Changing a minibinder against a GrpB family protein

The target is a GrpB family protein from Bacillaceae: MKKKIEIVPYRTSWEEDFQTEKKTIDLLLQEKAAIYHIGSTSIPNMFAEPIIDMMIVVKSLKKFDEYSDVLLTLGYEQMGDQCNQDRRFFIKCDEKCSFHIQVYAEGNTAIERNIAFREYMIAHTDQAIEYIKLKKELVKNNPKSKEEYKRGRKEFIDDIDQKAGEWKK

The starting binder is: MSSQDLLDFFEDNGMEGDLLINLLFFWAFYEDIDDEEERLALFRERFADYMDEDELEALFQRANEFARQQ

Modelled complex:
């Protein structure tokens, strides 16, 4: 049986946990990559699953693949389609908090999109409120289905990404 | 109740900055809990470090009254 999806109030420890993990990863990657806190736990006061979403930006995914095993030494597991050309995805599930890492090469449009999403939600309190209400409704309707939760958020996220892209122009 | 109405209410009560945003998100997330005592307990847990108990209870009651009138 799958565990219930848990949406919790913002914790200031999320930023501390991100910075601690970032520092460790920076050292292992010899500071050759930019590392960002993205997603809902990066938005102050946001209600979210307690998952720290990180984005690592490298010059080349091919080169990154040559040293990506350093993440496995930290307890990460590589996820998703192993032949995905556009990103790499890693998960570490810890009893304190979970970390999700997305790795992109410079020039990937997902980089600006992830950054703009965070900035837009911080600047647009009404949209952040709508997202909170949406998450609450989705979990209420399907409390154990991460697939339905992810699917139910897609249209909202796509809309925000479009607005944020136009807003930053 | 619209997010603008709630924002105006908390601003009129002197809330600003990070505390204002936190109040708005709290209300949005817990607005569907009908039991006022349950909501107050959650409100205390969240905001005890931001204001004293008297201020906290007074703000909560004013916010509830405002919400009922909408």
């Amino acid at each position: 049986m799958k565990k219930k999806i848990e949406i919790v109030p913002y914790r200031t420890s999320w930023e501390e946990d991100f910075q601690t993990e970032k520092k460790t990863i920076d050292l292992l990657l010899q500071e050759k990559a930019a590392i960002y806190h993205i997603g809902s736990t990066s938005i102050p006061n946001m209600f979210a699953e307690p998952i720290i979403d990180m984005m690592i930006v490298v010059k080349s995914l091919k080169k990154f693949d040559e040293y990506s095993d350093v993440l496995l030494t930290l307890g990460y597991e590589q996820m998703g389609d192993q032949c995905n050309q556009d990103r790499r995805f890693f998960i570490k599930c810890d009893e304190k908090c979970s970390f999700h890492i997305q790795v992109y090469a410079e020039g990937n449009t997902a980089i600006e999109r992830n950054i703009a999403f965070r900035e837009y939600m911080i600047a647009h309190t009404d949209q952040a409120i709508e997202y909170i209400k949406l998450k609450k409704e989705l979990v209420k309707n399907n409390p154990k289905s991460k697939e339905e939760y992810k699917r139910g958020r897609k249209e909202f996220i796509d809309d925000i990404d479009q607005k944020a892209g136009e807003w930053k122009k | 109740m619209s997010s603008q109405d709630l924002l105006d209410f908390f601003e009129d009560n002197g809330m600003e900055g990070d505390l204002l945003i936190n109040l708005l998100f709290f209300w949005a997330f817990y607005e569907d809990i009908d039991d006022e005592e349950e909501r107050l307990a959650l409100f205390r847990e969240r905001f005890a470090d931001y204001m004293d108990e008297d201020e906290l209870e007074a703000l909560f009651q004013r916010a509830n009254e405002f919400a009922r009138q909408q």

All structures and outcomes here are computed predictions, untested by experiment.

Q: In the starting binder, Phe26 grazes target Phe47, and Ala28 rests against target Lys133. Is leucine in place of Phe26, with glycine in place of Ala28, harmful or helpful to the complex?

A: Very harmful, by prediction. The variant finds no reliable position on the target. Glycine may loosen the binder's second helix, which holds both residues, but the effects of the two changes cannot be separated.

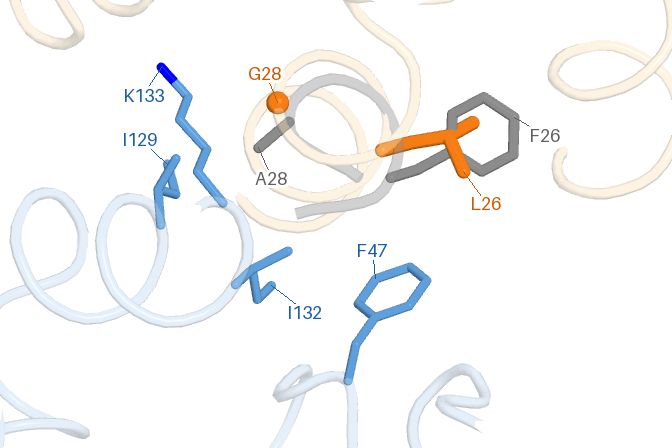
Glycine in place of Ala28 and leucine in place of Phe26, with old side chains gray, new ones orange, and target Phe47, Ile129, Ile132 and Lys133 blue. Throughout, dashed lines are the polar contacts of just the one model drawn; only those that persist from model to model count as bonds in the text.

Q: On the same helix, Asp18 hydrogen-bonds to target Asn45, while Phe25 nestles among target Asn45, Met46, Phe47, Thr125, Ala128, Ile129 and Ile132. With serine in place of Asp18 and arginine in place of Phe25, how well does the binder bind?

A: Probably far less well than before. Its placement becomes uncertain, plausibly because a largely nonpolar pocket cannot repay the cost of stripping water from a charged arginine.

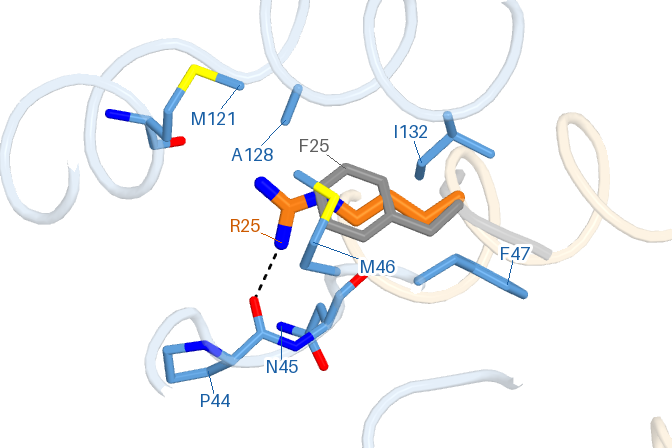
Arginine in place of Phe25, with target Asn45, Met46, Phe47, Ala128 and Ile132.

Q: Binder Ile21 leans on target Asn45. Arg46, on the binder's third helix, touches target Pro9 and hydrogen-bonds to the backbone of target Tyr10. If the running best acquires threonine in place of Ile21 and isoleucine in place of Arg46, which way would binding move?

A: Probably nowhere, so neither change is kept. Thr21 still meets target Asn45, and Ile46 still meets target Pro9. The backbone hydrogen bond disappears, suggesting that it is dispensable in this setting.

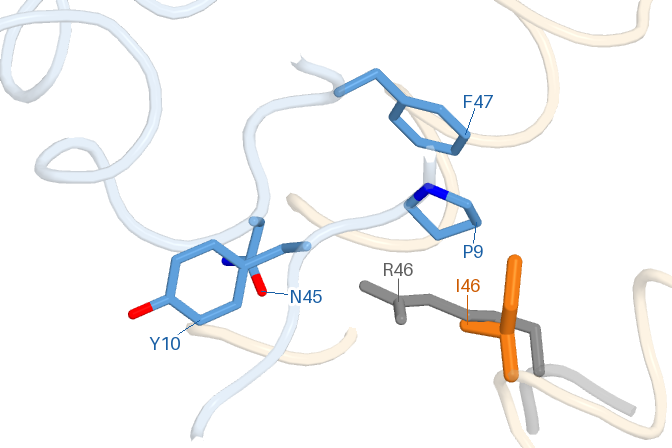
Isoleucine in place of Arg46, with target Pro9, Tyr10, Asn45 and Phe47.

Q: Binder Phe26 only brushes target Phe47, whereas Phe29, a turn along the helix, lies against target Ile7, Phe47, Ile132 and Lys136 and makes a backbone hydrogen bond to that lysine. Can a variant with glutamine in place of Phe26 and leucine in place of Phe29 out-bind the running best?

A: No, it is predicted to fall far short, and no convincing complex forms. Leucine may cover this broad patch less well than a ring does, though the glutamine could also contribute.

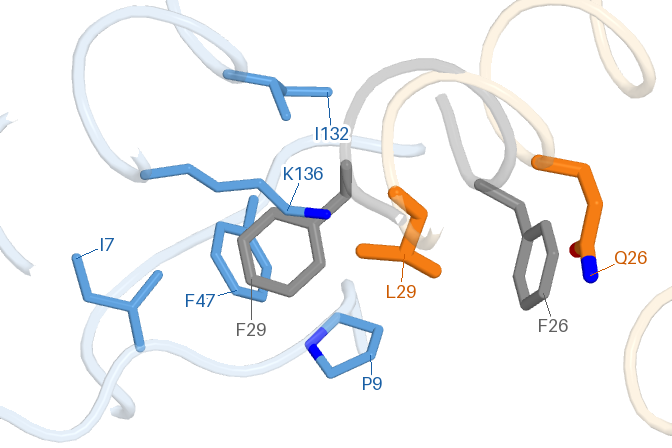
Leucine in place of Phe29 and glutamine in place of Phe26, with target Ile7, Pro9, Phe47, Ile132 and Lys136.

Q: Binder Tyr30 sits against target Phe47, and binder Arg46 reaches target Pro9 and Tyr10. Does a variant with leucine in place of Tyr30 and tyrosine in place of Arg46 lose or gain affinity?

A: It loses a great deal of predicted affinity and has no dependable placement. A stiff ring may fit poorly where the flexible arginine lay, or the aromatic contact from Tyr30 may be missed.

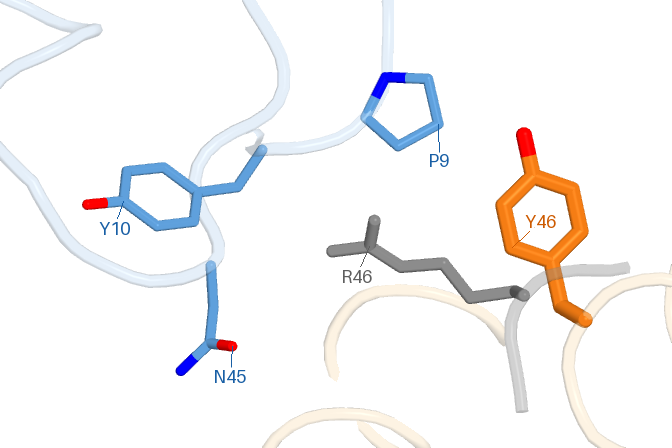
Tyrosine in place of Arg46, with target Pro9, Tyr10 and Asn45.

Q: On the binder's second helix, Leu24 skims target Thr125 and Ile129, and Phe26 skims target Phe47. Is valine in place of Leu24, with leucine in place of Phe26, harmful or helpful?

A: Very harmful in the prediction, which leaves the binding arrangement unresolved. Such light contacts do not explain so large a loss, although valine's weak preference for helices may play a part.

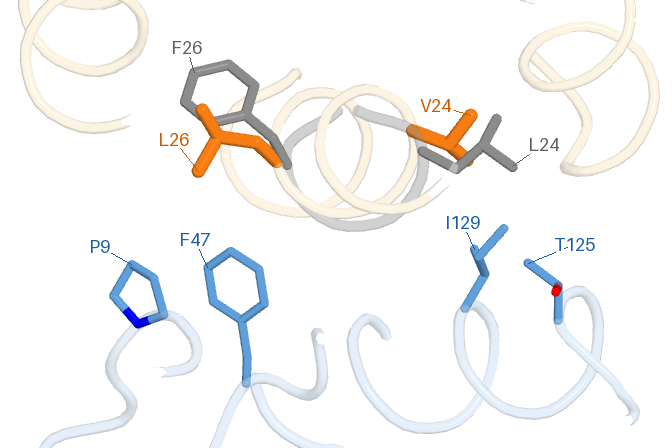
Valine in place of Leu24 and leucine in place of Phe26, with target Pro9, Phe47, Thr125 and Ile129.

Q: Binder Phe29 covers target Ile7, Phe47, Ile132 and Lys136, and Glu31, in the following loop, forms a salt bridge with target Lys133. With glycine in place of Phe29 and tyrosine in place of Glu31, how well does the binder bind?

A: Probably less well than before. Gly29 keeps only the backbone hydrogen bond to target Lys136, and Tyr31 leans on that lysine, leaving the salt bridge broken. Binder Asn22 also lets go of target Asn45, and binder Phe25 of target Met46. Lost nonpolar packing and lost charge pairing may both matter.

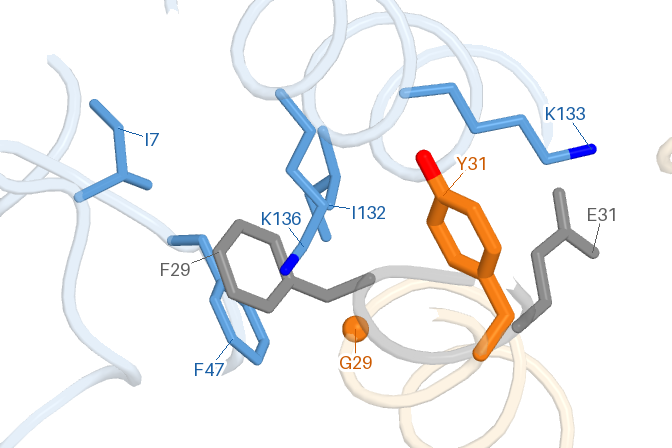
Glycine in place of Phe29 and tyrosine in place of Glu31, with target Ile7, Phe47, Ile132, Lys133 and Lys136.

Q: Binder Asn22 touches and hydrogen-bonds to target Asn45, while binder Glu31 pairs with target Lys133. Given aspartate in place of Asn22 and lysine in place of Glu31, which way would binding move?

A: Sharply downward, most likely, with no trustworthy complex to inspect. Aspartate cannot donate a side-chain hydrogen bond as asparagine can, and the new lysine may be repelled by target Lys133 and Lys136. Either could be responsible.

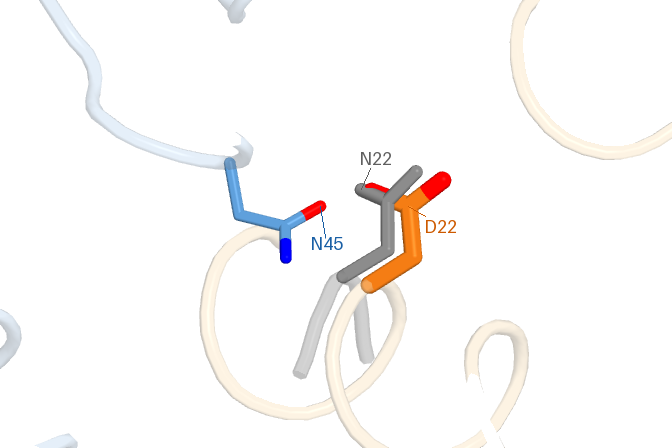
Aspartate in place of Asn22, with target Asn45.

Q: The running best is still the starting binder, whose Ile21 contacts target Asn45 and whose Glu31 bridges to target Lys133. Can a variant with threonine in place of Ile21 and aspartate in place of Glu31 out-bind it?

A: Yes, it is predicted to, and both changes are carried forward. Asp31 pairs with target Lys136, while Thr21 only grazes target Asn45 and Thr125. Binder Asp18 gains a backbone hydrogen bond to target Asn45, and binder Ala28 leaves target Lys133. Since Thr21 appeared earlier in a neutral pair, the shorter acid seems the likelier cause, but neither change is tested alone.

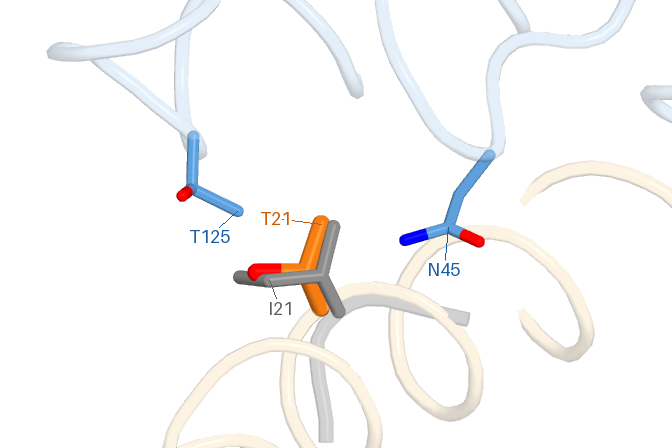
Threonine in place of Ile21, with target Asn45 and Thr125.

Q: Binder Asp18 now holds target Asn45 through backbone and side-chain hydrogen bonds, and binder Phe25 fills the pocket around target Phe47 and Ile132. Does serine in place of Asp18, with lysine in place of Phe25, bring a loss or a gain of affinity?

A: A large predicted loss, with no settled position on the target. Like arginine, lysine probably puts a charge where nonpolar surface is needed, although both variants also carry Ser18.

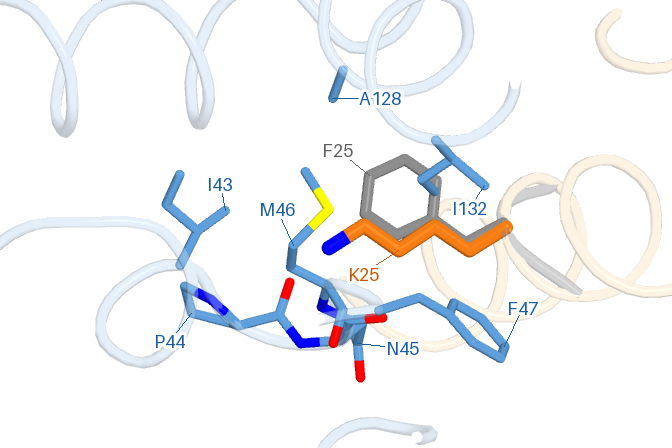
Lysine in place of Phe25, laid onto the earlier design's pose, with target Asn45, Met46, Phe47, Ala128 and Ile132.

Q: Binder Leu24 lightly touches target Thr125 and Ile129, and binder Asp31 pairs with target Lys136. Is arginine in place of Leu24, with glutamate in place of Asp31, harmful or helpful?

A: Very harmful, as modelled. Arg24 lies along target Thr125 and Ile129 and forms a salt bridge with target Asp126, and binder Phe25 picks up target Thr125. However, Glu31 merely brushes target Lys133, and binder Asp18 and Asn22 lose their hydrogen bonds to target Asn45. Gains on the target's helix seem to come at the expense of its loop.

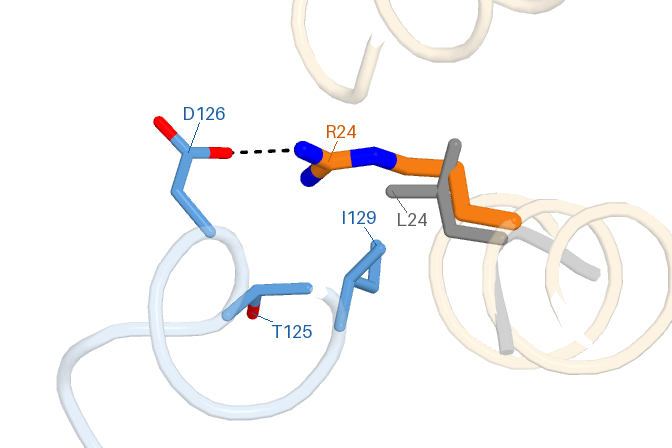
Arginine in place of Leu24, with target Thr125, Asp126 and Ile129.

Q: Binder Phe25 spans the gap between the target's Asn45 loop and Ile132 helix, and binder Ala28 rests on target Ile129. With valine in place of Phe25 and isoleucine in place of Ala28, how well does the binder bind?

A: Probably far less well. Val25 keeps target Asn45, Phe47 and Ile132 but misses Met46, Ala128 and Ile129. Ile28 touches target Ile129 and Lys133 and makes a backbone hydrogen bond to target Lys136. Elsewhere, packing shifts and hydrogen bonding to target Asn45 thins. Valine may underfill the pocket, while the bulkier Ile28 may alter how the helix sits.

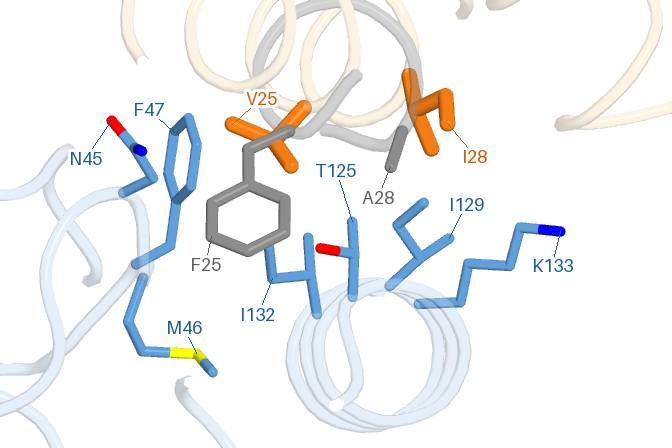
Valine in place of Phe25 and isoleucine in place of Ala28, with target Asn45, Met46, Phe47, Ile129, Ile132 and Lys133.

Q: Binder Phe25 occupies that same pocket, while Tyr50, on the binder's third helix, just reaches target Asn45. If the running best takes valine in place of Phe25 and lysine in place of Tyr50, which way would binding move?

A: Steeply downward, most likely, and no clear binding arrangement emerges. A second loss with Val25 supports the idea that it is too short, without clearing Lys50 of a role.

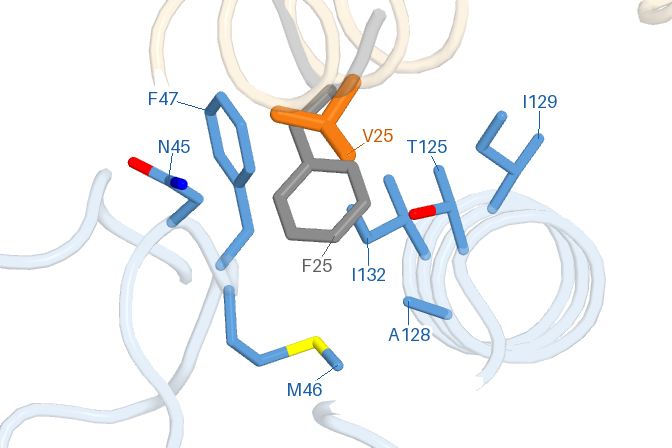
Valine in place of Phe25, with target Asn45, Met46, Phe47, Ala128, Ile129 and Ile132.

Q: Binder Asp18 hydrogen-bonds to target Asn45, and binder Arg46 to the backbone of target Tyr10. Can a variant with glutamate in place of Asp18 and leucine in place of Arg46 out-bind the running best?

A: No, it is expected to fall far short, and its placement is doubtful. The contacts offer little explanation, since glutamate keeps the charge and isoleucine was tolerated at binder position 46.

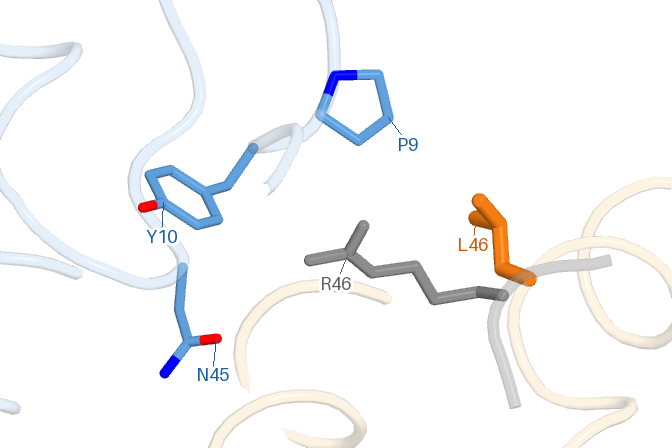
Leucine in place of Arg46, with target Pro9, Tyr10 and Asn45.

Q: Binder Asp18 bonds to target Asn45, and binder Phe26 makes glancing contact with target Phe47. Does a variant with glutamine in place of Asp18 and methionine in place of Phe26 lose or gain affinity?

A: Neither, by prediction, so the running best stands. Gln18 preserves the hydrogen bonds to target Asn45, and Met26 settles against target Phe47. This suggests that the binder needs neither a charge at position 18 nor a ring at position 26.

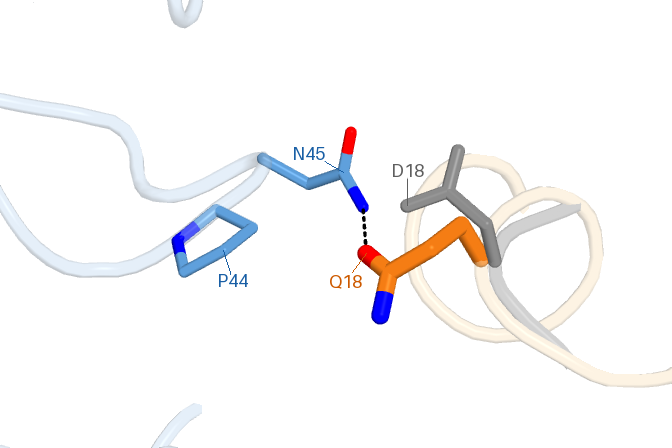
Glutamine in place of Asp18, with target Pro44 and Asn45.

Q: Binder Ala28 lies against target Ile129, and binder Arg46 bonds to the backbone of target Tyr10. Is glutamate in place of Ala28, with glycine in place of Arg46, harmful or helpful?

A: Very harmful, as computed, with no credible fit to the target. Glutamate may crowd a charge against nonpolar surface, while glycine removes the bonding side chain and may weaken the binder's third helix.

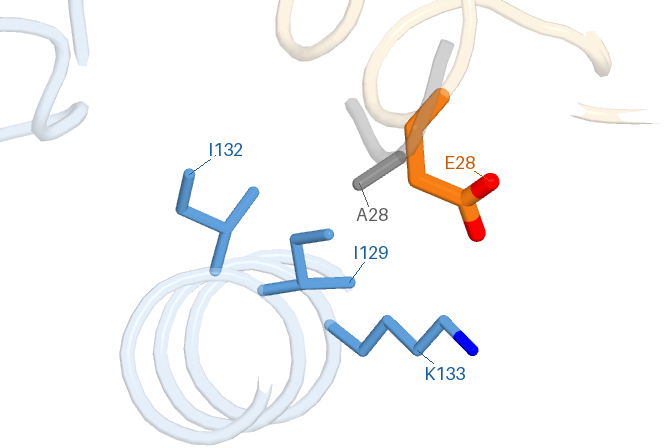
Glutamate in place of Ala28, with target Ile129, Ile132 and Lys133.

Q: Leu7, on the binder's first helix, has no lasting contact with the target, and binder Phe26 grazes target Phe47. With arginine in place of Leu7 and threonine in place of Phe26, how well does the binder bind?

A: Probably better than before, and both changes join the running best. Arg7 hydrogen-bonds to target Thr125, while Thr26 still only brushes target Phe47. Binder Thr21, Phe25 and Arg46 close onto target Asn45, Thr125 and Pro9 respectively, though binder Tyr30 leaves target Phe47. The long arginine may add an anchor, and the small threonine may allow closer seating, but their shares are unknown.

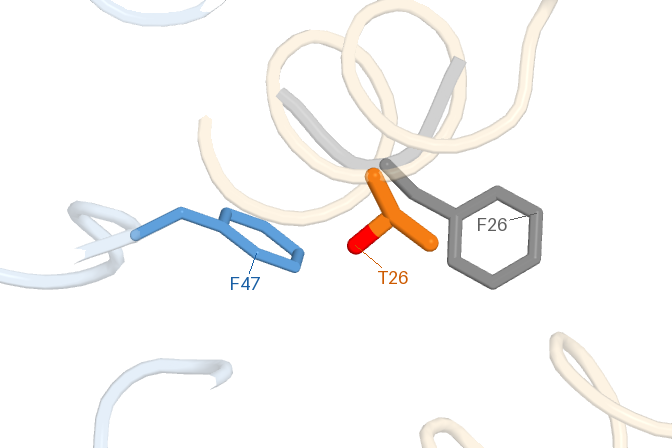
Threonine in place of Phe26, with target Phe47.

Q: Binder Phe25 touches both the loop and the helix of the target's pocket, while Glu36, on the binder's third helix, makes no consistent contact. Given leucine in place of Phe25 and proline in place of Glu36, which way would binding move?

A: Probably nowhere, and the changes are not kept. Leu25 reaches target Asn45, Ala128, Ile129 and Ile132 but not Met46, Phe47 or Thr125, and Pro36 stays out of the interface. Binder Leu24 and Arg46 take up target Thr125 and Phe47 respectively, while binder Thr21 eases off target Asn45. Leucine, longer than valine, apparently fills enough of the pocket when other residues compensate.

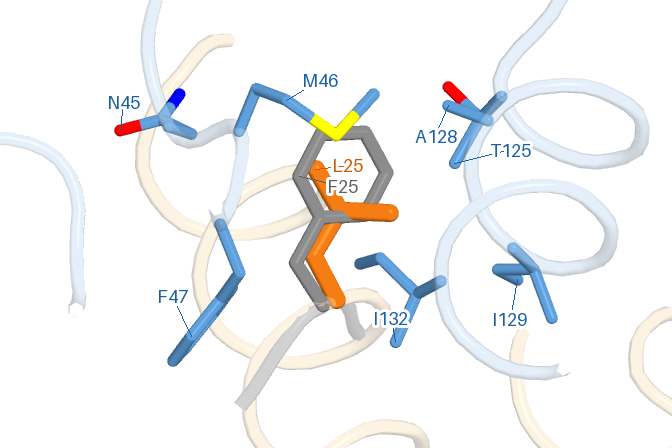
Leucine in place of Phe25, with target Asn45, Met46, Phe47, Thr125, Ala128, Ile129 and Ile132.

The best design overall carries arginine in place of Leu7, threonine in place of both Ile21 and Phe26, and aspartate in place of Glu31. It is predicted to bind far better than the start, with a confidently modelled interface.

Its sequence is: MSSQDLRDFFEDNGMEGDLLTNLLFTWAFYDDIDDEEERLALFRERFADYMDEDELEALFQRANEFARQQ

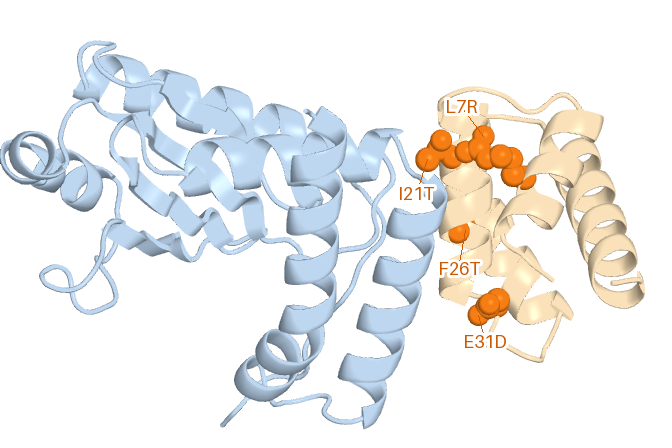
The whole final complex, with the target pale blue, the binder pale orange and the side chains that differ from the start as orange spheres.

The predictions favor a binder helix that presents large nonpolar side chains at positions 25 and 29. Position 25 fills the pocket between the target's Asn45 loop and Ile132 helix, where phenylalanine or leucine serves. Phenylalanine at 29 covers target Ile7, Phe47, Ile132 and Lys136, and alanine suits position 28 between them.

Around this core, they favor hydrogen bonds to target Asn45, from aspartate or glutamine at binder position 18 and asparagine at 22, with Thr21 alongside. Binder Asp31 and Asp32 pair with target Lys136, binder Arg7 reaches target Thr125, and binder Arg46 meets target Pro9 and Tyr10. Position 26 can be as small as threonine.

Because the changes come in pairs, the cautions are inferences. The predictions disfavor a positive charge or a short valine at binder position 25, a smaller residue at 29, glycine or bulk at 28, lysine at 31, and new contacts that cost the hydrogen bonds to target Asn45.